Student: The target is a YozE SAM-like domain-containing protein from Enterococcus: MQFKEFQEWLETNSTSKEVFLSKWSESQAEKNKKRQPKKRWDEKKVLRSGTEEWKRAVTGAYEKIKAQKGVPKFNGYQIWTDFIDEIGFVEMFDDSINELEFE

The starting design is a 90-residue minibinder: MLSKKEREVDVEELAKEIVKRAKEKGKRYIRIMFFVSMYYPPAQGLLEAARKGELSDEEVIELIKKAFEEASKDPKAVRHLERLLVLASQ

Modelled complex:
Amino acid sequence: MQFKEFQEWLETNSTSKEVFLSKWSESQAEKNKKRQPKKRWDEKKVLRSGTEEWKRAVTGAYEKIKAQKGVPKFNGYQIWTDFIDEIGFVEMFDDSINELEFE
Amino acid sequence: MLSKKEREVDVEELAKEIVKRAKEKGKRYIRIMFFVSMYYPPAQGLLEAARKGELSDEEVIELIKKAFEEASKDPKAVRHLERLLVLASQ
């Protein structure tokens, strides 16, 4: 799979993005209490930064699967999804996000 | 803080339990070896052997121990690896 295809697939087949962004938002709210009022992050900056951090997490996952299966010219979707199912990747990824602590 | 020897004994017992559970479930070691390879890169070349059932229990136990040795640099990494291997053995 290509990266963008993998990201869309993962976001469809896992609820971890919502959990990740919620934990990010909570972490930034705590940091805002310690920030000077004029340096606080507004909701838009929190969401934008959280989306960037999520993409980094997805990139890390993508590279691990790519190291095993490459990016096949043919049947890439089936090759990747069969491997993902075989190793229980979504369950592992969801557990990793559920246990995540920012900072 | 546990001594290095005491920590190694705990890891060996955990590795044996993980392998035992995987066998009772009839699972091949592919899942365990994928997570081992996340911490111990030399294991990346062994996933096909794991899929074919070509790794002995003792080989898998030793590779788990190697992964924990690498993870021991960070206590969060040790806890995360333990959780992943428990999940993989179910």

Where do they meet?

Tutor: At a mostly helical site. Binder helices 2 and 3 face the target's hydrophobic Phe83, Ile87 and Phe89, along with its polar Lys64, Gln68 and Glu86. Helices 2 and 5 both reach target Met92, and helix 5 also meets target Asp95, Ser96 and Glu99. Every structure and binding effect we discuss is computed, not measured.

Student: Binder Ile30, in helix 2, rests against target Glu86. Summarise the predicted binding consequence of Ile30Lys.

Tutor: Greatly reduced binding, with no reliable placement of the binder. Lysine might seem a natural partner for glutamate, but this spot may depend on isoleucine's hydrophobic bulk.

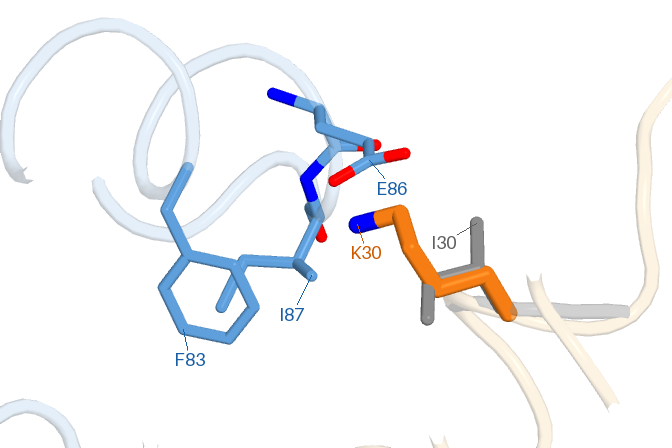
Ile30Lys laid onto the earlier pose near target Phe83, Glu86 and Ile87, with the old side chain gray, the new one orange and target residues blue. These views use one predicted model apiece and draw its polar contacts as dashes; only those that persist from model to model count as bonds in the text.

Student: Binder Phe34, also in helix 2, touches target Lys64, Gln68, Phe83, Ile87 and Phe89. Is the modelled effect of Phe34Ile on affinity positive, negative, or null?

Tutor: Strongly negative, and no convincing complex emerges. Isoleucine is still hydrophobic, but probably cannot span the surface the ring covers.

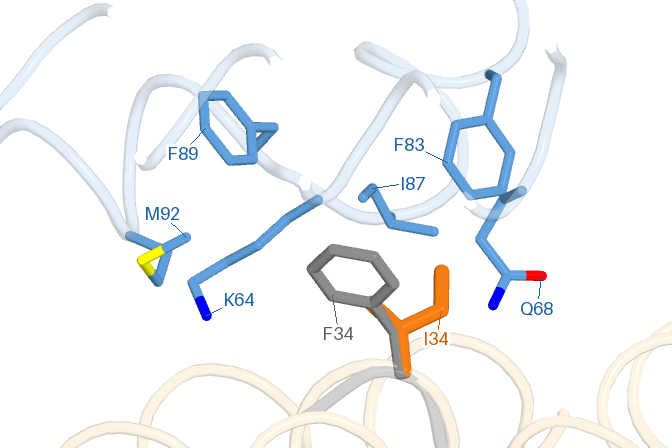
Phe34Ile overlaid on the earlier pose, with target Lys64, Gln68, Phe83, Ile87, Phe89 and Met92.

Student: Back to binder Ile30, beside target Glu86. Should Ile30Thr bind worse than the best design so far?

Tutor: Yes, it is predicted to bind far worse, and its position on the target is uncertain. Threonine keeps the branching but is smaller and polar, which again suggests that nonpolar packing matters here.

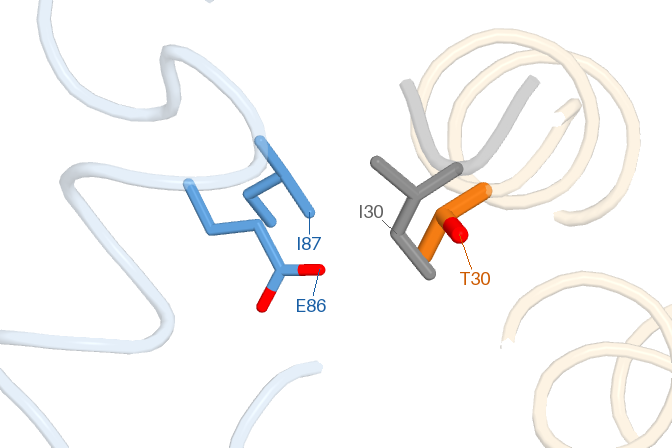
Ile30Thr beside target Glu86 and Ile87.

Student: Binder Leu87, in helix 5, lies against target Asp95. After Leu87Gly, is binding expected to be more or less avid?

Tutor: Much less avid, it seems, with no dependable bound arrangement. Glycine removes the side chain and tends to destabilise helices; either could be responsible.

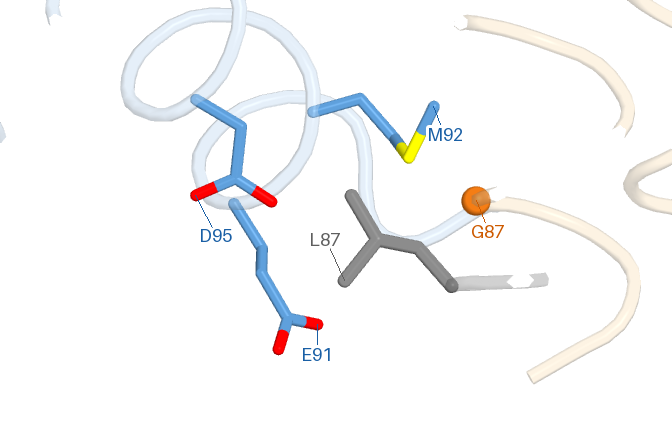
Leu87Gly with target Glu91, Met92 and Asp95.

Student: Binder Arg83, in helix 5, forms salt bridges with target Asp95 and Glu99 and leans on the latter. Does Arg83Ala improve affinity?

Tutor: No, predicted affinity drops sharply, and the binder cannot be placed with confidence. Alanine gives up both charge and reach, and may simply be too short to touch this patch.

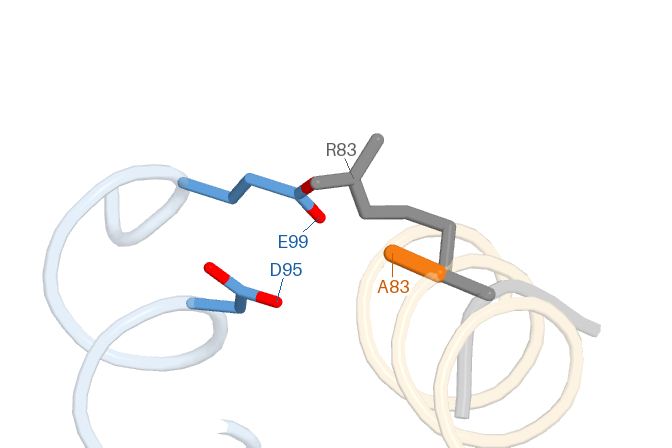
Arg83Ala opposite target Asp95 and Glu99.

Student: Binder Arg28 sits in a loop and makes no lasting target contact. What is the consequence of Arg28Asn?

Tutor: Enhanced predicted binding, so this becomes the best design so far. Asn28 makes no lasting contact either. Nearby, binder Ile30 now touches target Ile87, while binder Arg31 moves its hydrogen bond from the backbone of target Glu86 to that of Ile87 and gains a salt bridge with target Glu91. The benefit may be indirect, through how helix 2 settles.

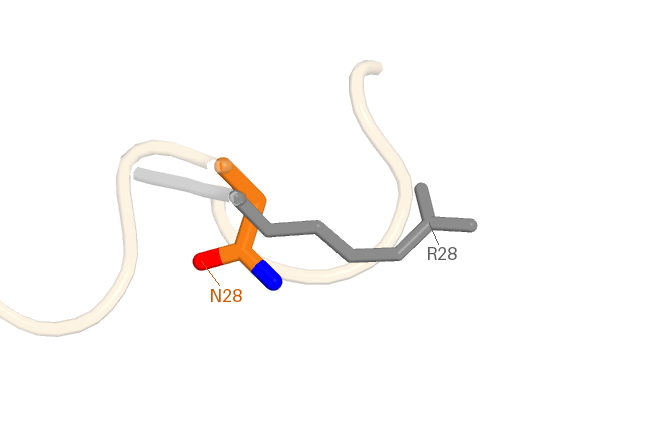
Arg28Asn, with no target residue close enough to draw.

Student: Binder Leu84, in helix 5, contacts target Met92. Is the effect of Leu84Thr positive, negative, or null?

Tutor: Essentially null in the prediction, so leucine stays. Threonine still reaches Met92, which may be enough. Binder Arg83 gains packing against target Asp95, while binder Leu87 loses touch with target Glu91.

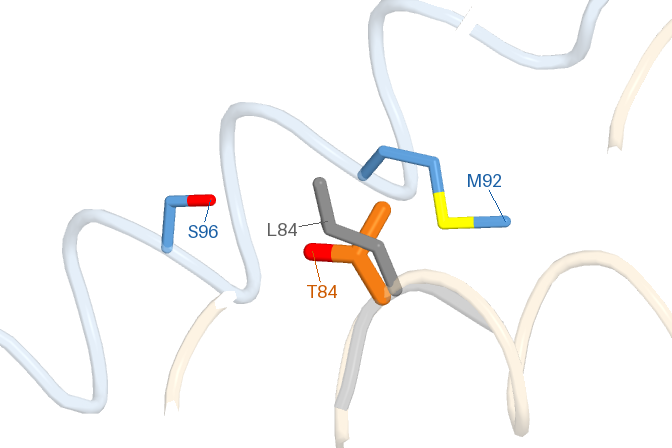
Leu84Thr near target Met92 and Ser96.

Student: Binder Leu47, in helix 3, nestles against target Gln68 and Phe83. Should Leu47Phe bind worse than the best design so far?

Tutor: Yes, far worse, as modelled. The ring keeps both partners, but binder Gln44 loses its backbone hydrogen bond to target Gln68, and binder Ile30 and Leu87 part from target Ile87 and Glu91, respectively. The extra bulk probably nudges the binder out of position.

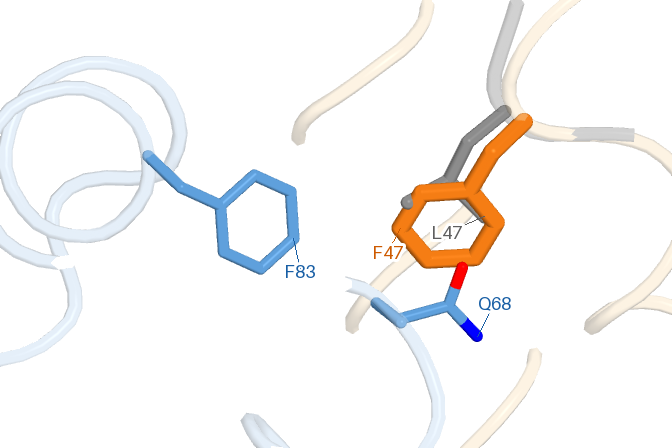
Leu47Phe with target Gln68 and Phe83.

Student: Binder Phe35, in helix 2, touches target Met92. After Phe35Ala, is binding more or less avid?

Tutor: More avid, the prediction suggests, and the swap is carried forward with Arg28Asn. Alanine still touches Met92. Binder Phe34 now does too, though it leaves target Phe83, and binder Arg31 loses its hydrogen bond to the target backbone. Removing one ring may give its neighbour room to settle against the methionine.

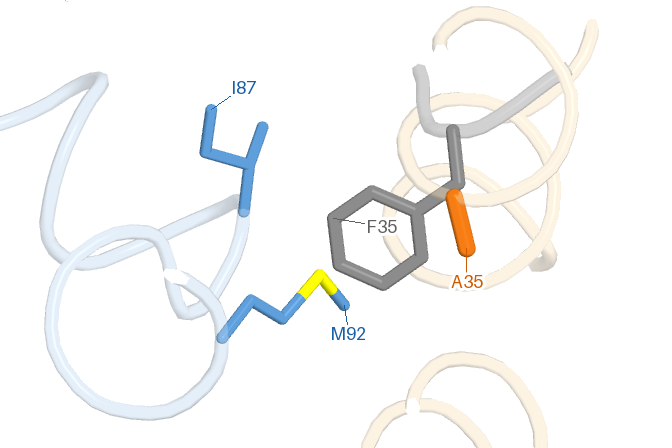
Phe35Ala near target Ile87 and Met92.

Student: Binder Arg83 now pairs with target Asp95 and rests on target Glu99. Does Arg83Leu improve affinity?

Tutor: No, computed affinity drops. Leucine keeps the Glu99 contact but loses the salt bridge. A wholly nonpolar side chain may be a poor match for such polar surroundings.

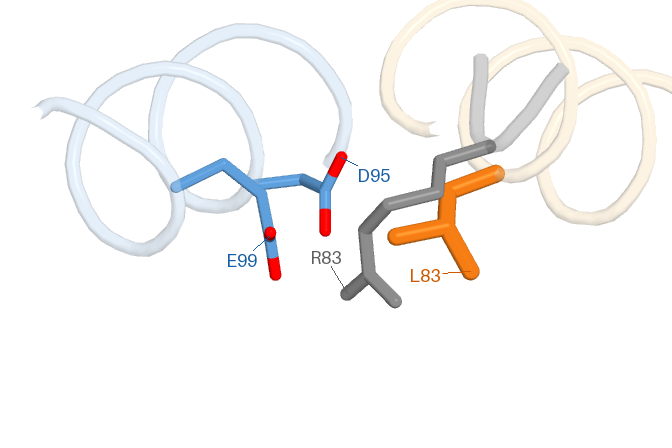
Arg83Leu facing target Asp95 and Glu99.

Student: Binder Phe34 now contacts target Ile87, Phe89 and Met92, and binder Leu84 shares that methionine. Summarise the consequence of Phe34Leu/Leu84Phe.

Tutor: Greatly reduced predicted binding, without a trustworthy complex to inspect. Losing the ring at 34 could leave a gap, and adding one at 84 could cause crowding, but this variant cannot separate the two.

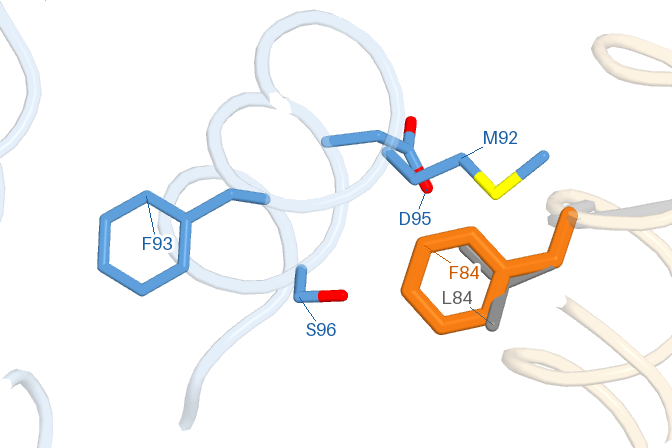
The Leu84Phe swap laid onto the earlier pose, with target Met92, Phe93, Asp95 and Ser96.

Student: With Asn28 and Ala35 in place, and binder Phe34 on those same three target residues, is Phe34Ile positive, negative, or null?

Tutor: Strongly negative again by prediction, and the docking is unresolved. Isoleucine fares badly in both backgrounds, which suggests a need for the broad aromatic surface.

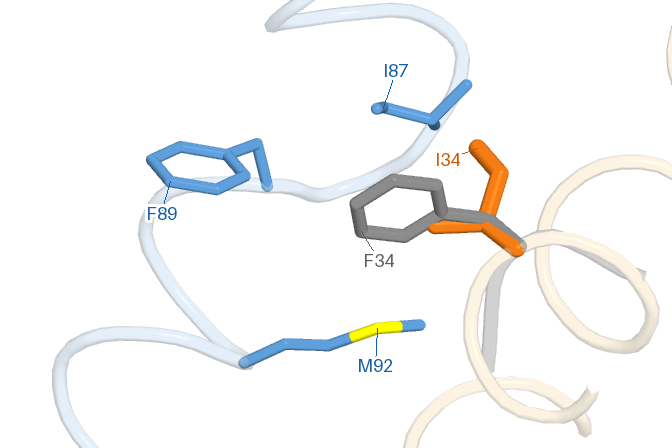
Phe34Ile overlaid on the earlier pose, with target Ile87, Phe89 and Met92.

Student: Binder Gln44, in helix 3, hydrogen-bonds through its backbone to target Gln68; binder Pro75, in helix 5, has no persistent target contact. Should Gln44Asp/Pro75Glu bind worse than the best design so far?

Tutor: No, it is expected to bind better, and both swaps are kept. Asp44 retains the backbone bond and adds a salt bridge to target Lys64. That lysine also gains packing from binder Phe34 and hydrogen bonds from the backbone and side chain of binder Ser37. Glu75 has no steady partner on the target. Securing Lys64 is a plausible explanation, but neither swap is tested alone.

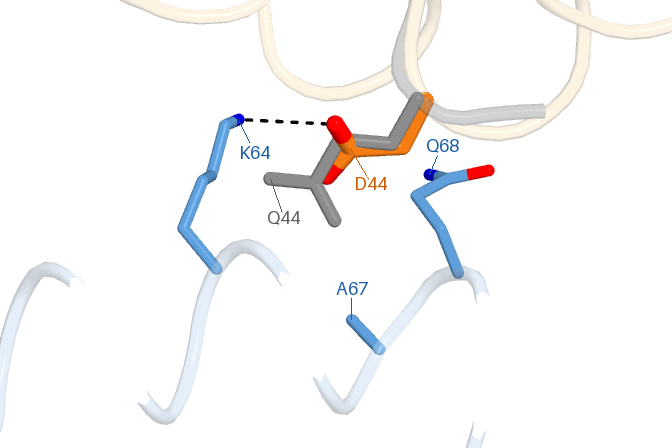
The Gln44Asp swap with target Lys64, Ala67 and Gln68.

Student: Binder Arg31, in helix 2, lies along target Ile87 and forms a salt bridge with target Glu91. After Arg31Leu, is binding more or less avid?

Tutor: Far less avid, as computed, with no clear binding mode. Arginine offers both a hydrocarbon stem for packing and a charged tip, and leucine presumably replaces only the first.

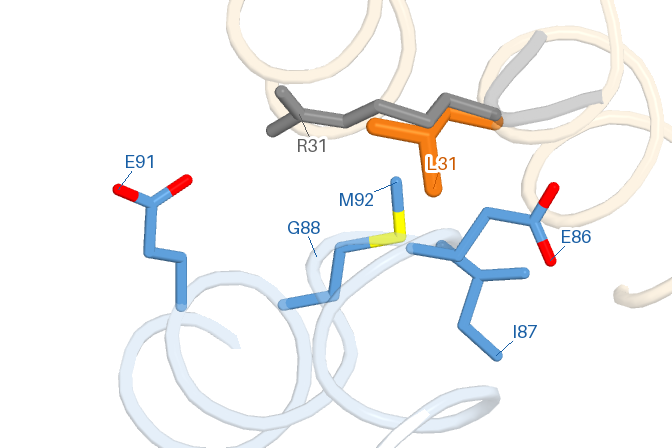
Arg31Leu laid onto the earlier pose, with target Glu86, Ile87, Gly88, Glu91 and Met92.

Student: Binder Ala35 now only grazes target Met92, while binder Leu47 meets target Gln68 and Phe83. Does Ala35Met/Leu47Trp improve affinity?

Tutor: No, predicted affinity falls steeply. Met35 sits against Met92, and Trp47 reaches target Lys64 as well as leucine's old partners. However, binder Ser37 loses its side-chain hydrogen bond to Lys64, and binder Leu87 comes off Met92. Crowding would fit the earlier results at both positions, though neither swap can be singled out.

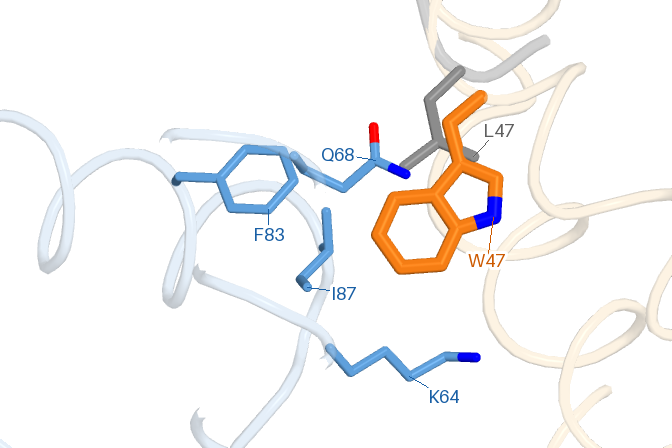
The Leu47Trp swap among target Lys64, Gln68, Phe83 and Ile87.

Student: Starting again from binder Leu47 against target Gln68 and Phe83, summarise the consequence of Leu47Asn.

Tutor: Reduced binding is predicted. Asn47 and binder Asp44 each gain a hydrogen bond to Gln68, and binder Phe34 reaches target Ile65, but leucine's packing is gone. The new bonds apparently do not repay the lost hydrophobic contact with target Phe83.

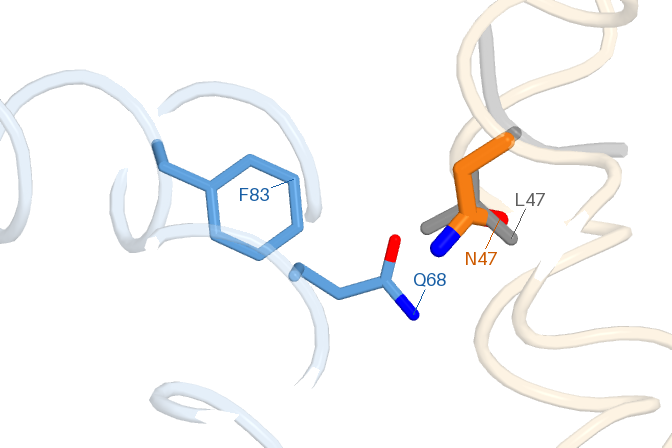
Leu47Asn beside target Gln68 and Phe83.

Student: Binder Arg83 currently touches and forms salt bridges with target Asp95 and Glu99, and binder Leu84 contacts target Met92. Is Arg83Asp/Leu84Ile positive, negative, or null for affinity?

Tutor: About null, as modelled, so it is not adopted. Asp83 still touches Glu99 but puts negative charge near both acids. Ile84 keeps the Met92 contact, while binder Leu87 loses it. The contacts do not explain why the charge reversal is tolerated, and any compensation by isoleucine is untested.

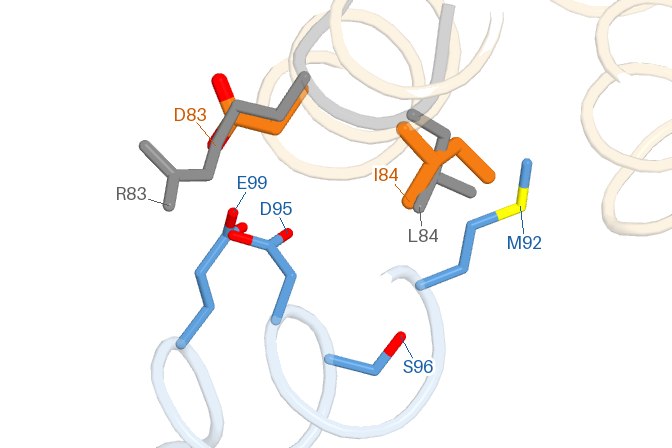
Arg83Asp/Leu84Ile with target Met92, Asp95, Ser96 and Glu99.

Student: Which design is best overall?

Tutor: The one carrying Arg28Asn/Phe35Ala/Gln44Asp/Pro75Glu. It is predicted to bind far better than the start, with a confidently modelled interface. Its sequence is: MLSKKEREVDVEELAKEIVKRAKEKGKNYIRIMFAVSMYYPPADGLLEAARKGELSDEEVIELIKKAFEEASKDEKAVRHLERLLVLASQ

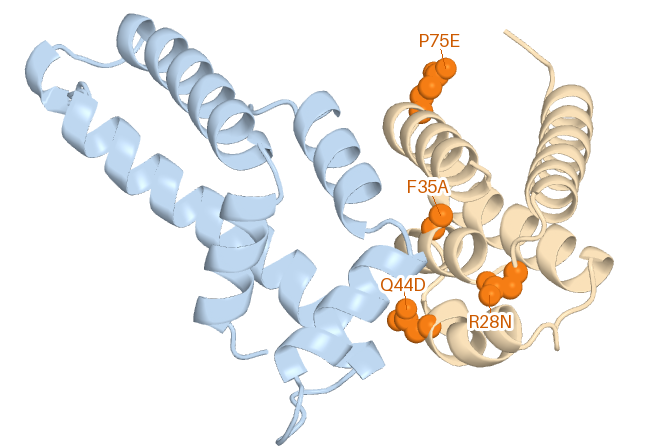
The final complex, with the target pale blue, the binder pale orange and side chains that differ from the start as orange spheres.

Student: So what does this target want from a binder?

Tutor: The predictions favor a closely fitted hydrophobic centre. On the binder, that means aromatic Phe34 against target Ile87, Phe89 and Met92, nonpolar Ile30 against target Glu86 and Ile87, and medium-sized Leu47 against target Gln68 and Phe83. Small alanine is preferred to phenylalanine at binder position 35.

Around that centre, they favor polar partners: binder Arg31 for target Glu91, and binder Ser37 and Asp44 for target Lys64, although Asp44 is only assessed together with Glu75. Asn28 in the binder loop seems to help indirectly. The final model also pairs binder Arg51, Lys76 and His80 with target Glu86, Glu101 and Ser96, respectively, but no variant tests them.

In binder helix 5, they favor keeping Leu87, while position 84 accepts threonine. Arginine at 83 does better than alanine or leucine, yet aspartate alongside Ile84 matches it, so positive charge there is not a proven requirement. For the binder, the predictions argue against lysine or threonine at 30, leucine at 31, losing the ring at 34, bulky aromatics or asparagine at 47, and glycine at 87.